# Antibody variants against the Arf-GAP domain of ACAP2

The target was the Arf-GAP domain of human Arf-GAP with coiled-coil, ANK repeat and PH domain-containing protein 2 (ACAP2).

Target sequence: ESALQRVQCIPGNASCCDCGLADPRWASINLGITLCIECSGIHRSLGVHFSKVRSLTLDTWEPELLKLMCELGNDVINRVYEANVEKMGIKKPQPGQRQEKEAYIRAKYVERKFVDKYSISL

Starting Fv, numbered sequentially along each chain: VH: QVQLVQSGAEVKKPGASVKVSCKAFGYTFTNHEIHWVRQAPGQGLEWVGWIFPIIGETNYAQKFQGRVTMTRDTSISTAYMELSRLRSDDTAVYYCARYVIFLAALDIWGQGTMVTVSS VL: DIQMTQSPSSVSASVGDRVTIACRASESVLLILNWYQQRPGKAPQLLIYAASTLQSGVPSRFSGSGSGTDFTLTINSLQPEDFATYYCQQFLKLPLTFGGGTKLEIK

The predicted pose of the binder on its target:
């Protein structure tokens, strides 16, 4: 059973965490999320302490790393990082909107603008 | 409860090495970088580096590159920092601290380990 | 490397006073600025992250403000347990860097 199959089956992981594009083939192993190729490229620019990108198809996945992905995942992480997106009236970017995706991703993970400050306890 | 417990104080001569341990309790050790920060007597805080325990990846401040090695043993939830070729200006309290990515901050610190380097 | 400069280096104040501590970065750190409190003989403790967000369990008399290069920690109505050294710290870029500290002493 491939890492891609195992990780994509986790609730929320069948779509890119940031833009919703189906069949994400990249992951951030310190965030515990799945990403499409374009969003993964943006994540590589954030700095490794914010996001450590790995390919679900090209890189080796140890059992302990797969366990980490099972403990987290897009739904869990977005309850923290996108907690206030709807309340703030922020529109989540769509696939293909590169500039909007870059601004959104930096606001989300570097500036943590959408985080509920009372719910960070993961 | 979440905590980091460090090994005891050490007295070393110049040229020796020291290895400080940092044992994690109450959280999933592998999921968080462990950062090392030192504080010389009466001085401020100085970042030494980090280790990401799940894969063993490290990053060291340039000042320590070549003298510091950070390792971990995931079976006992313990991180280690070894500093070699010690000199008197390495005298400091060495702290380990847990990095929480959601905070971009060091939220839990060990109690500190005093390392004294004297001839 | 991003240099962090704190001022003042020390301040004397009384219980009940309001104290303001400044932190300046040599280049923009956006909102990625943390404040730590270190009581004598103890490890630092996280007080504020993301410039203005209080860590769980931190009293509301603490507040942080600023963005970019200029940041402020404010303590309203000082309590005896607040006499400590305070450090700002940027986490935008490695190496992580701390301010030189501000020692808050009882008058």
């Amino acid at each position: 059973e491939s890492a891609l199959q195992r990780v994509q089956c986790i609730p929320g992981n069948a779509s890119c965490c940031d833009c919703g594009l189906a069949d994400p083939r990249w992951a951030s192993i310190n965030l515990g999320i799945t990403l499409c190729i374009e969003c993964s490229g943006i994540h590589r620019s954030l700095g490794v302490h914010f996001s450590k990108v790995r390919s679900l198809t090209l890189d080796t996945w140890e059992p302990e790393l797969l366990k980490l992905m099972c403990e987290l995942g897009n739904d869990v992480i977005n309850r923290v990082y996108e907690a206030n997106v709807e309340k703030m009236g922020i529109k989540k970017p769509q696939p293909g909107q590169r500039q909007e995706k870059e601004a959104y991703i930096r606001a989300k993970y570097v500036e943590r603008k959408f985080v509920d400050k009372y719910s960070i306890s993961l | 409860q979440v905590q980091l417990v460090q090994s005891g104080a050490e007295v070393k001569k110049p040229g020796a090495s020291v290895k400080v341990s940092c044992k994690a309790f109450g959280y999933t050790f592998t999921n968080h970088e462990i950062h090392w920060v030192r504080q010389a007597p009466g001085q401020g805080l100085e970042w030494v580096g980090w280790i990401f325990p799940i894969i063993g990846e490290t990053n060291y401040a340039q000042k320590f590159q070549g003298r510091v090695t950070m390792t971990r043993d995931t079976s006992i939830s313990t991180a280690y920092m070894e500093l070699s070729r010690l000199r008197s200006d390495d005298t400091a309290v060495y702290y380990c601290a847990r990095y929480v990515i959601f905070l971009a901050a060091l939220d839990i610190w060990g109690q500190g380990t005093m390392v004294t380097v004297s001839s | 490397d991003i240099q962090m400069t704190q001022s003042p280096s020390s301040v004397s104040a009384s219980v009940g006073d309001r104290v303001t501590i400044a932190c300046r970065a040599s280049e923009s750190v956006l909102l990625i600025l943390n404040w730590y409190q270190q009581r004598p003989g103890k490890a630092p403790q996280l007080l504020i992250y993301a410039a203005s967000t209080l860590q769980s369990g931190v009293p509301s008399r603490f507040s942080g403000s600023g963005s970019g290069t200029d940041f402020t920690l404010t303590i309203n109505s000082l309590q005896p347990e607040d006499f400590a050294t305070y450090y700002c710290q940027q986490f935008l870029k490695l190496p992580l860097t701390f301010g030189g500290g501000t020692k808050l002493e009882i008058k």

All structures and binding outcomes here were computed, not measured.

## The VH loops and neighboring VL positions

Step 1 combined VH F52Y, I101F and L103I. VH Phe52 lay against target Ile29, Asn30 and Lys52, VH Ile101 against Asn30, Leu31 and Phe50, and VH Leu103 made a backbone hydrogen bond to Arg112. There was reason to expect neither stronger nor weaker binding, so the starting design remained the current lead. VH Tyr52 kept the same neighbors, while VH Phe101 took over the Arg112 bond and VH Ile103 met target Ile120, apparently an even exchange.

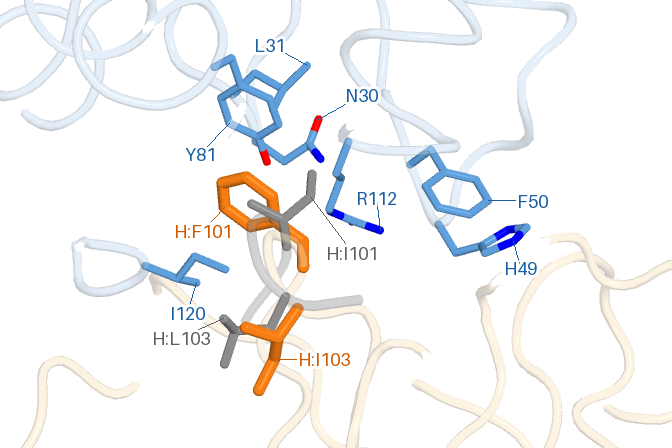
VH I101F and L103I near target Leu31, Arg112 and Ile120, with old side chains gray, new ones orange and target residues blue. Here and below, any dashes link polar atoms that lie close in one sampled model; only those that persist from model to model count as bonds in the text.

Step 2 paired VH T30L, where threonine grazed target Glu64, with VL T53N, where threonine rested on target Lys117. Predicted binding afterward was about the same, and neither edit was kept. The leucine settled against Glu64 as the asparagine drew back from Lys117, so gain and loss may have canceled.

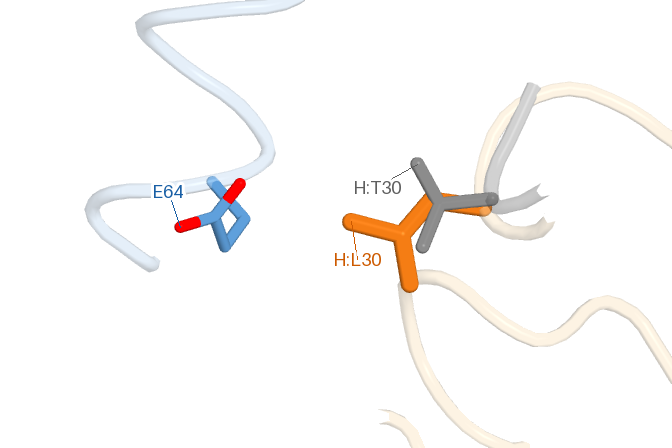
VH T30L beside target Glu64.

Step 3 made VH I101L, beside target Asn30, Leu31 and Phe50, and VL L92V, at a backbone hydrogen bond to target His49. The variant's computed affinity was similar to that of the current lead, which stayed. Both positions retained those contacts, as one might expect of conservative aliphatic swaps.

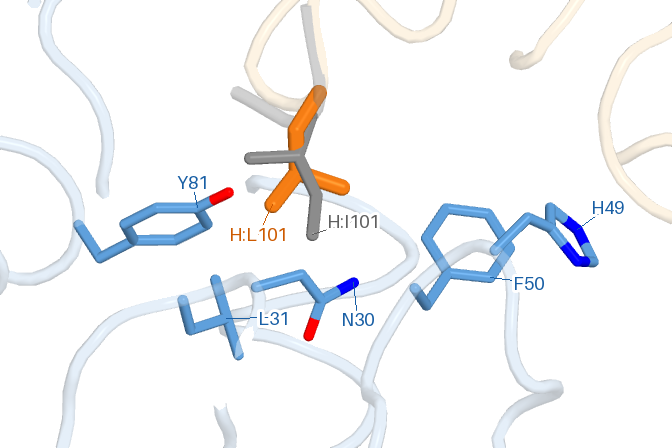
VH I101L among target Asn30, Leu31 and Phe50.

Step 4 repeated VH I101L with VH E57D, shortening a glutamate that formed a salt bridge with target Lys52. These edits left modeled binding flat and were set aside. The leucine packed as isoleucine had, but the aspartate hardly reached Lys52, suggesting that this bridge was dispensable or offset by new contacts elsewhere.

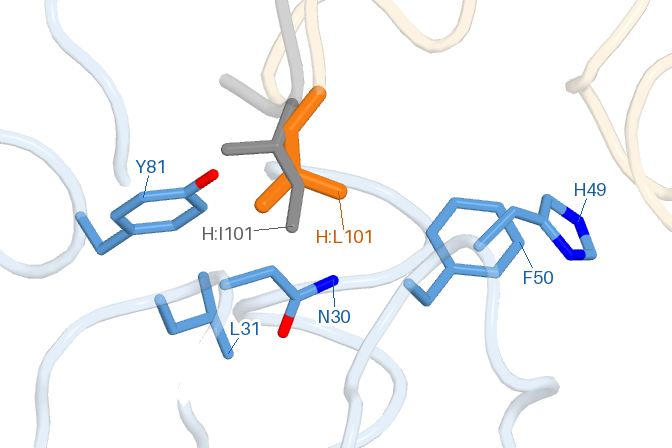
VH I101L with target Leu31, His49, Phe50 and Tyr81.

## CDR-H2 and the surface around target Lys52

Step 5 joined VH T30L, at the fringe of target Glu64, with VH F52Y, over target Ile29, Asn30 and Lys52. In this binder, the pair was predicted to boost binding, and it became the current lead. The leucine packed on Glu64, plausibly against its methylene groups, and the tyrosine preserved the ring contacts. Each edit had appeared in a neutral combination, so neither could take sole credit.

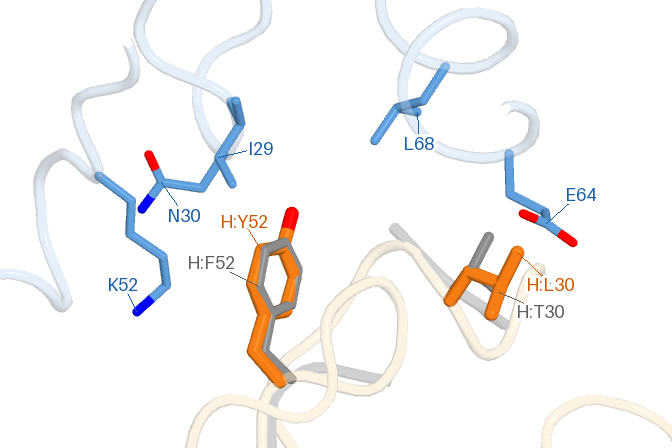
VH F52Y and T30L with target Ile29, Asn30, Lys52 and Glu64.

Step 6 changed two aromatics through VH W50Y and Y52H. The tryptophan had touched target Val48, and the tyrosine Ile29, Asn30 and Lys52. There was reason to expect much weaker binding, and both edits were dropped. No reliable pose emerged, so it is only a guess that the smaller rings covered this surface too poorly.

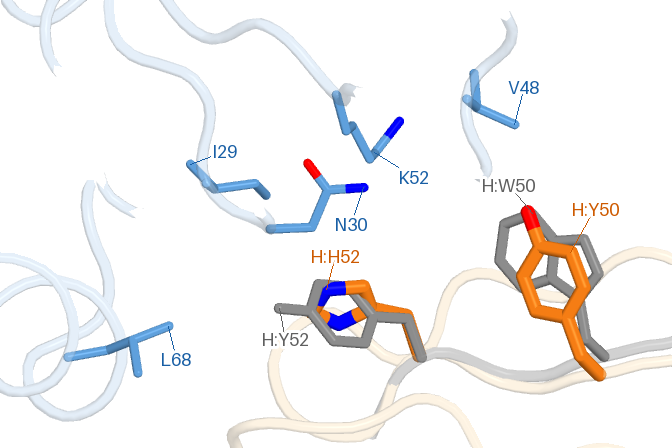
VH W50Y and Y52H with target Ile29, Asn30, Val48 and Lys52.

Step 7 introduced VH I55R with VL L30H and L92Y, whose old residues contacted target Ile29, Glu111 and His49, respectively. Predicted binding afterward was far weaker, and the current lead stood. All three gained polar contacts, including a salt bridge from VH Arg55 to target Glu62. However, that arginine also sat close to target Arg54, and VH Tyr52 lost Ile29 and Asn30. Charge repulsion and disturbed packing may have outweighed the gains.

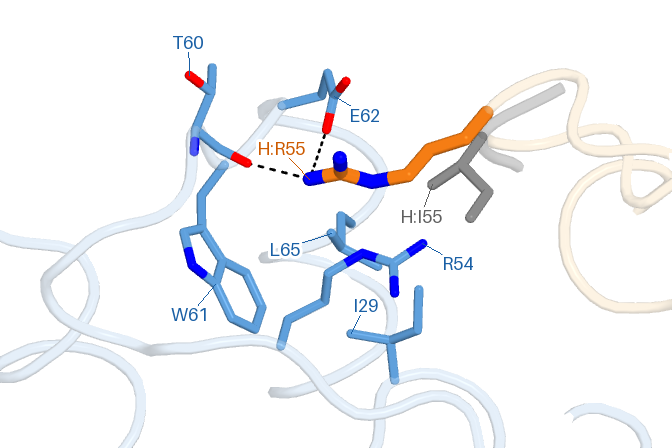
VH I55R near target Ile29, Arg54, Thr60 and Glu62.

## The VL loops and CDR-H3

Step 8 combined VH I54V with VL S52D and F91D. VH Ile54 lay on target Glu64, Leu65 and Leu68, VL Ser52 had no steady partner, and VL Phe91 held target His49 by packing and a backbone hydrogen bond. The variant's computed affinity was higher, making it the current lead. The valine kept its helix contacts, VL Asp52 formed a salt bridge with target Lys117, and VL Asp91 replaced ring packing with a hydrogen bond to His49. Well-placed carboxylates were a plausible cause, though no edit was isolated. VH Glu57 also switched from target Lys52 to Arg54.

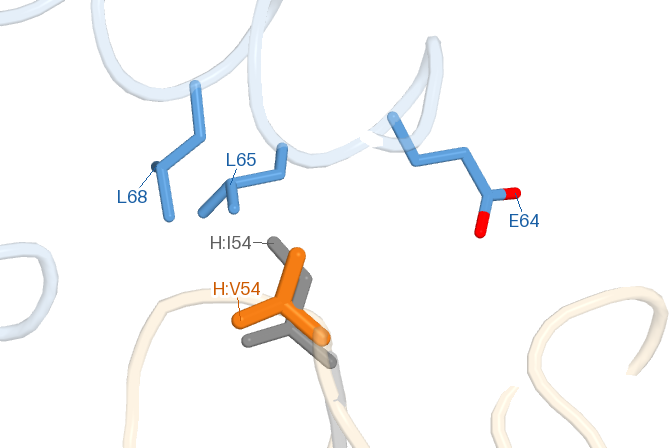
VH I54V against target Glu64, Leu65 and Leu68.

Step 9 made VH Y52F and F102L with VL I32Y. VH Tyr52 by then hydrogen-bonded to the backbone of target Ile29, VH Phe102 spanned target Val80, Tyr81 and Ile120 through Leu122, and VL Ile32 touched target Val110. The edits moved modeled binding up, and all were carried forward. VH Phe52 gave up the hydrogen bond, while VH Leu102 kept Tyr81 and made a backbone bond to target Arg112. VL Tyr32 nestled among target Phe50, Val110 and Arg112, hydrogen-bonding to Arg112 and the backbone of Tyr109 and Val110. A ring with a hydroxyl seemed suited to that mixed surface, although its share of the gain was uncertain.

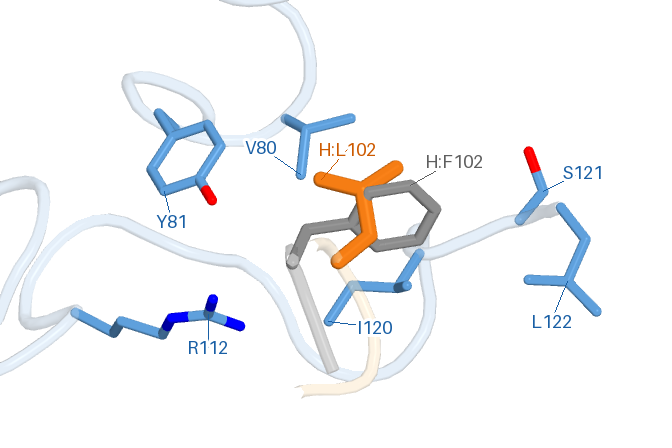
VH F102L among target Val80, Tyr81, Arg112 and Ile120.

Step 10 shortened three side chains with VH V54A, VH E57D and VL Y32V. The old residues had touched target Leu65 and Leu68, bridged to Arg54, and filled the site beside Arg112, respectively. In this binder, the edits did not appreciably alter predicted binding and were not kept. The aspartate retained its bridge, but the alanine only brushed the helix and VL Val32 held only Val110. The contacts did not explain this tolerance, which cautioned against crediting step 9 to the tyrosine alone.

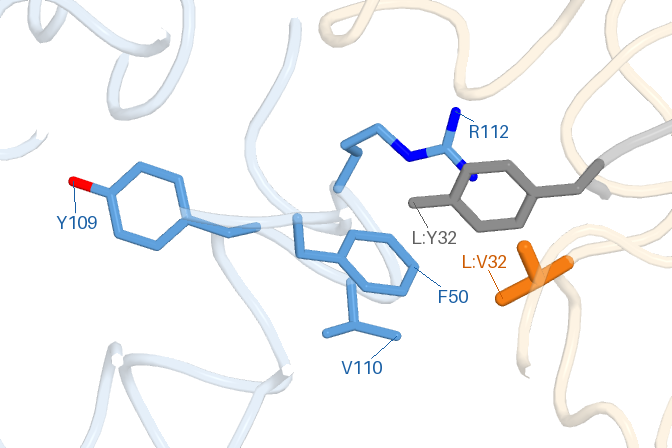
VL Y32V beside target Phe50, Tyr109, Val110 and Arg112.

Step 11 tried VH R98L and L103V with VL L92H. VH Arg98 had no lasting target contact, VH Leu103 skimmed target Arg112 and Ile120, and VL Leu92 skimmed His49, Phe50 and Val110. There was reason to expect much weaker binding, so the current lead was retained. VH Leu98 still made no contact, VH Val103 packed on Ile120, and VL His92 grazed Phe50, while VH Ile101 lost its backbone bond to Arg112. These modest shifts explained little; perhaps the arginine had supported the shape of CDR-H3 from its base.

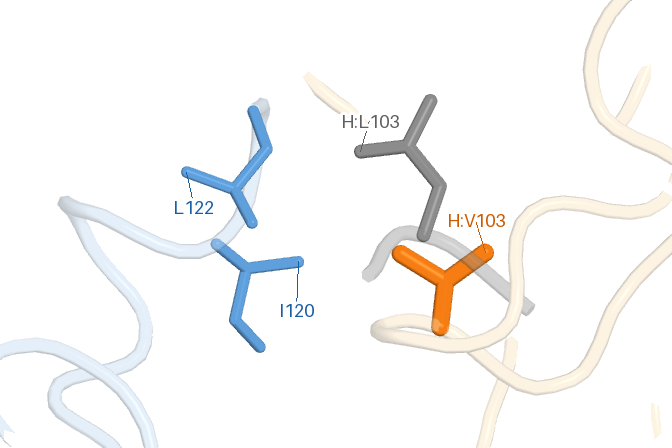
VH L103V near target Ile120 and Leu122.

Step 12 made VH W50Q and Y99H with VL D91Q. The tryptophan rested on target Lys52, while the tyrosine and aspartate both engaged target His49. Computed binding afterward was far weaker, and the edits were discarded. Neither new VH residue held a steady contact, and VL Gln91 kept only the backbone bond. Losing aromatic cover while loosening the hold on His49 was the likely cost.

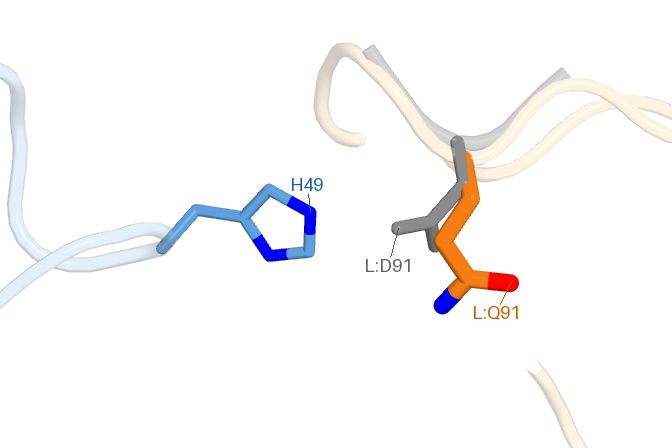
VL D91Q beside target His49.

## The target's Glu64 helix and adjoining surfaces

Step 13 paired VH N31F with VH I55V. The asparagine had touched target Leu68 and hydrogen-bonded to Glu71, and the isoleucine had touched target Ile29. The variant's predicted affinity was higher, and it became the current lead. VH Phe31 lay across target Lys67, Leu68 and Glu71, and VH Val55 reached both Ile29 and Leu65. Broader nonpolar contact along the helix probably more than repaid the lost hydrogen bond.

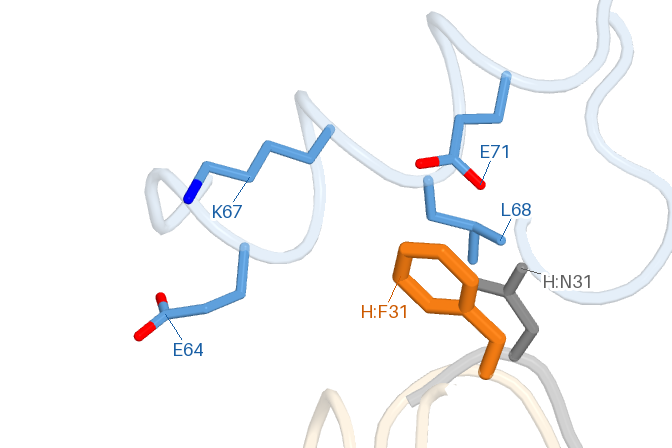
VH N31F along target Glu64, Lys67, Leu68 and Glu71.

Step 14 made VH V54L, over target Glu64 and Leu65, and VL L30Y, over target Val110 and Glu111. These edits moved modeled binding down and were not kept. VH Leu54 additionally reached Ile29 and Leu68, but VL Tyr30 lost Val110, VH Val55 lost Leu65, and the bridge from VL Asp52 to Lys117 disappeared. The larger side chains may have displaced their neighbors.

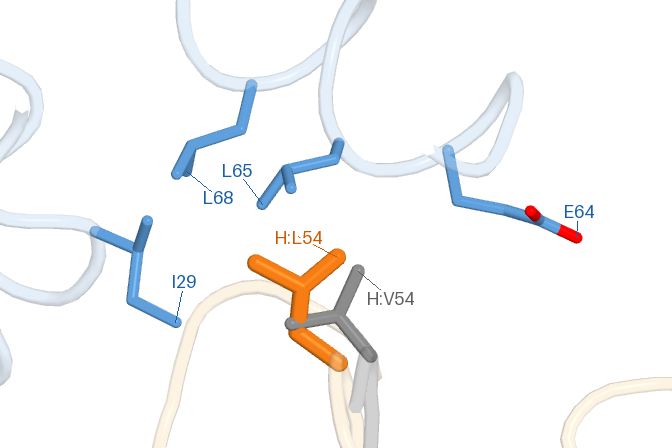
VH V54L among target Ile29, Glu64, Leu65 and Leu68.

Step 15 revisited VH F52Y, VH I101F and VL T53N. The phenylalanine covered target Ile29, Asn30 and Lys52, the isoleucine lay on Asn30 and Leu31, and the threonine had no steady partner. In this binder, the edits left predicted binding essentially unaltered, and the current lead stayed. VH Tyr52 regained its bond to Ile29, VH Phe101 traded Asn30 for Phe50, and VL Asn53 grazed Lys117. The hydroxyl at VH 52 thus looked optional.

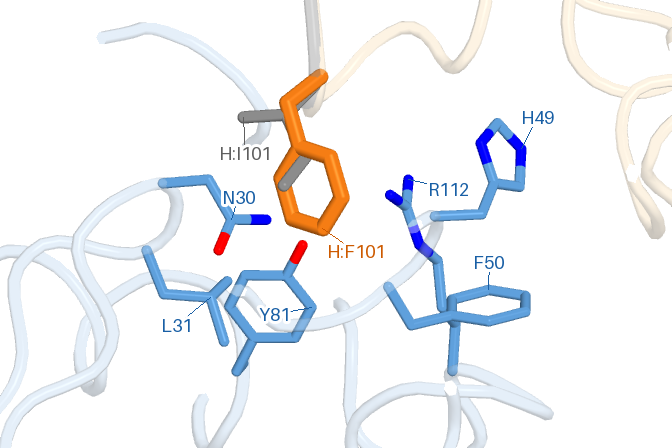
VH I101F with target Asn30, Leu31, Phe50 and Arg112.

Step 16 combined VH V55Y and L102R with VL D91H. The valine had contacted target Ile29 and Leu65, the leucine Tyr81 and Arg112, and the aspartate His49. There was reason to expect much weaker binding, and none of the edits was kept. VH Tyr55 extended to target Arg54 and Thr60, VH Arg102 left Tyr81 for Ile120 and Leu122, and VL His91 exchanged a hydrogen bond for packing. Excess bulk, a charge beside nonpolar residues and the missing carboxylate could each have contributed.

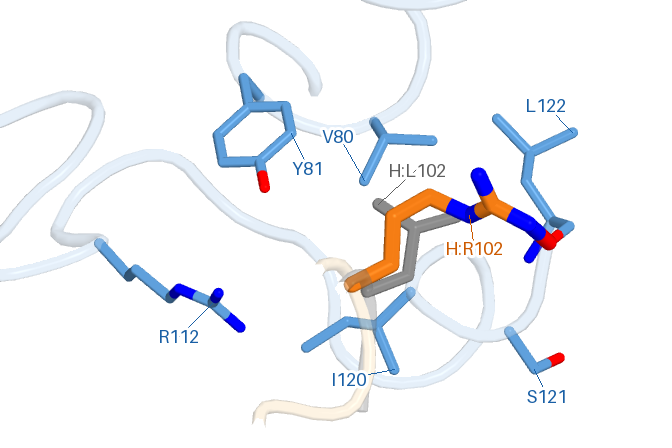
VH L102R among target Tyr81, Arg112, Ile120 and Leu122.

## The whole interface

The best design came from step 13 and was predicted to bind far better than the start. It carried VH T30L, N31F, I54V, I55V and F102L, with VL I32Y, S52D and F91D.

Final sequence: VH: QVQLVQSGAEVKKPGASVKVSCKAFGYTFLFHEIHWVRQAPGQGLEWVGWIFPVVGETNYAQKFQGRVTMTRDTSISTAYMELSRLRSDDTAVYYCARYVILLAALDIWGQGTMVTVSS VL: DIQMTQSPSSVSASVGDRVTIACRASESVLLYLNWYQQRPGKAPQLLIYAADTLQSGVPSRFSGSGSGTDFTLTINSLQPEDFATYYCQQDLKLPLTFGGGTKLEIK

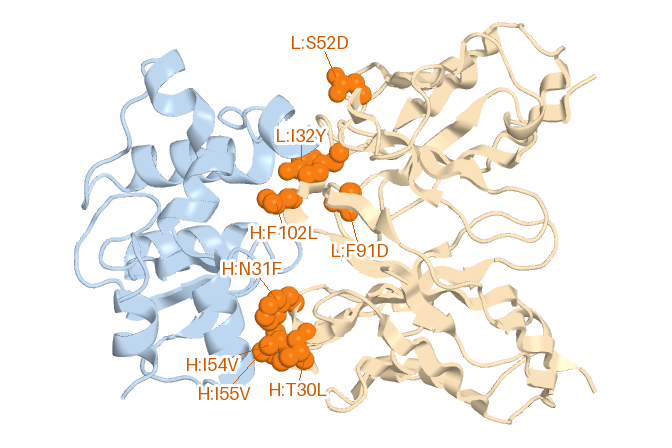
The final complex, with the target pale blue, the binder pale orange and side chains that differ from the start as orange spheres.

The predictions favored nonpolar cover of the target helix from Glu64 to Glu71, with leucine at VH 30, phenylalanine at VH 31 and compact valines at VH 54 and 55. Around target Ile29, His49 and Lys52, they favored aromatics: VH Trp50, VH Tyr99, and phenylalanine or tyrosine at VH 52. VH 101 accepted several hydrophobic residues, and leucine suited VH 102. Tyrosine at VL 32 made extensive contacts, though a variant with valine fared similarly.

The favored acids faced complementary target residues: VH Glu33 at Lys52, VH Glu57 at Arg54, VL Asp52 at Lys117 and VL Asp91 at His49.

The predictions disfavored combinations that replaced VH Trp50, VH Arg98 or VL Asp91, put arginine or tyrosine at VH 55, charged VH 102, or placed rings at VL 30 or 92. Because edits always came in groups, each preference remains an inference.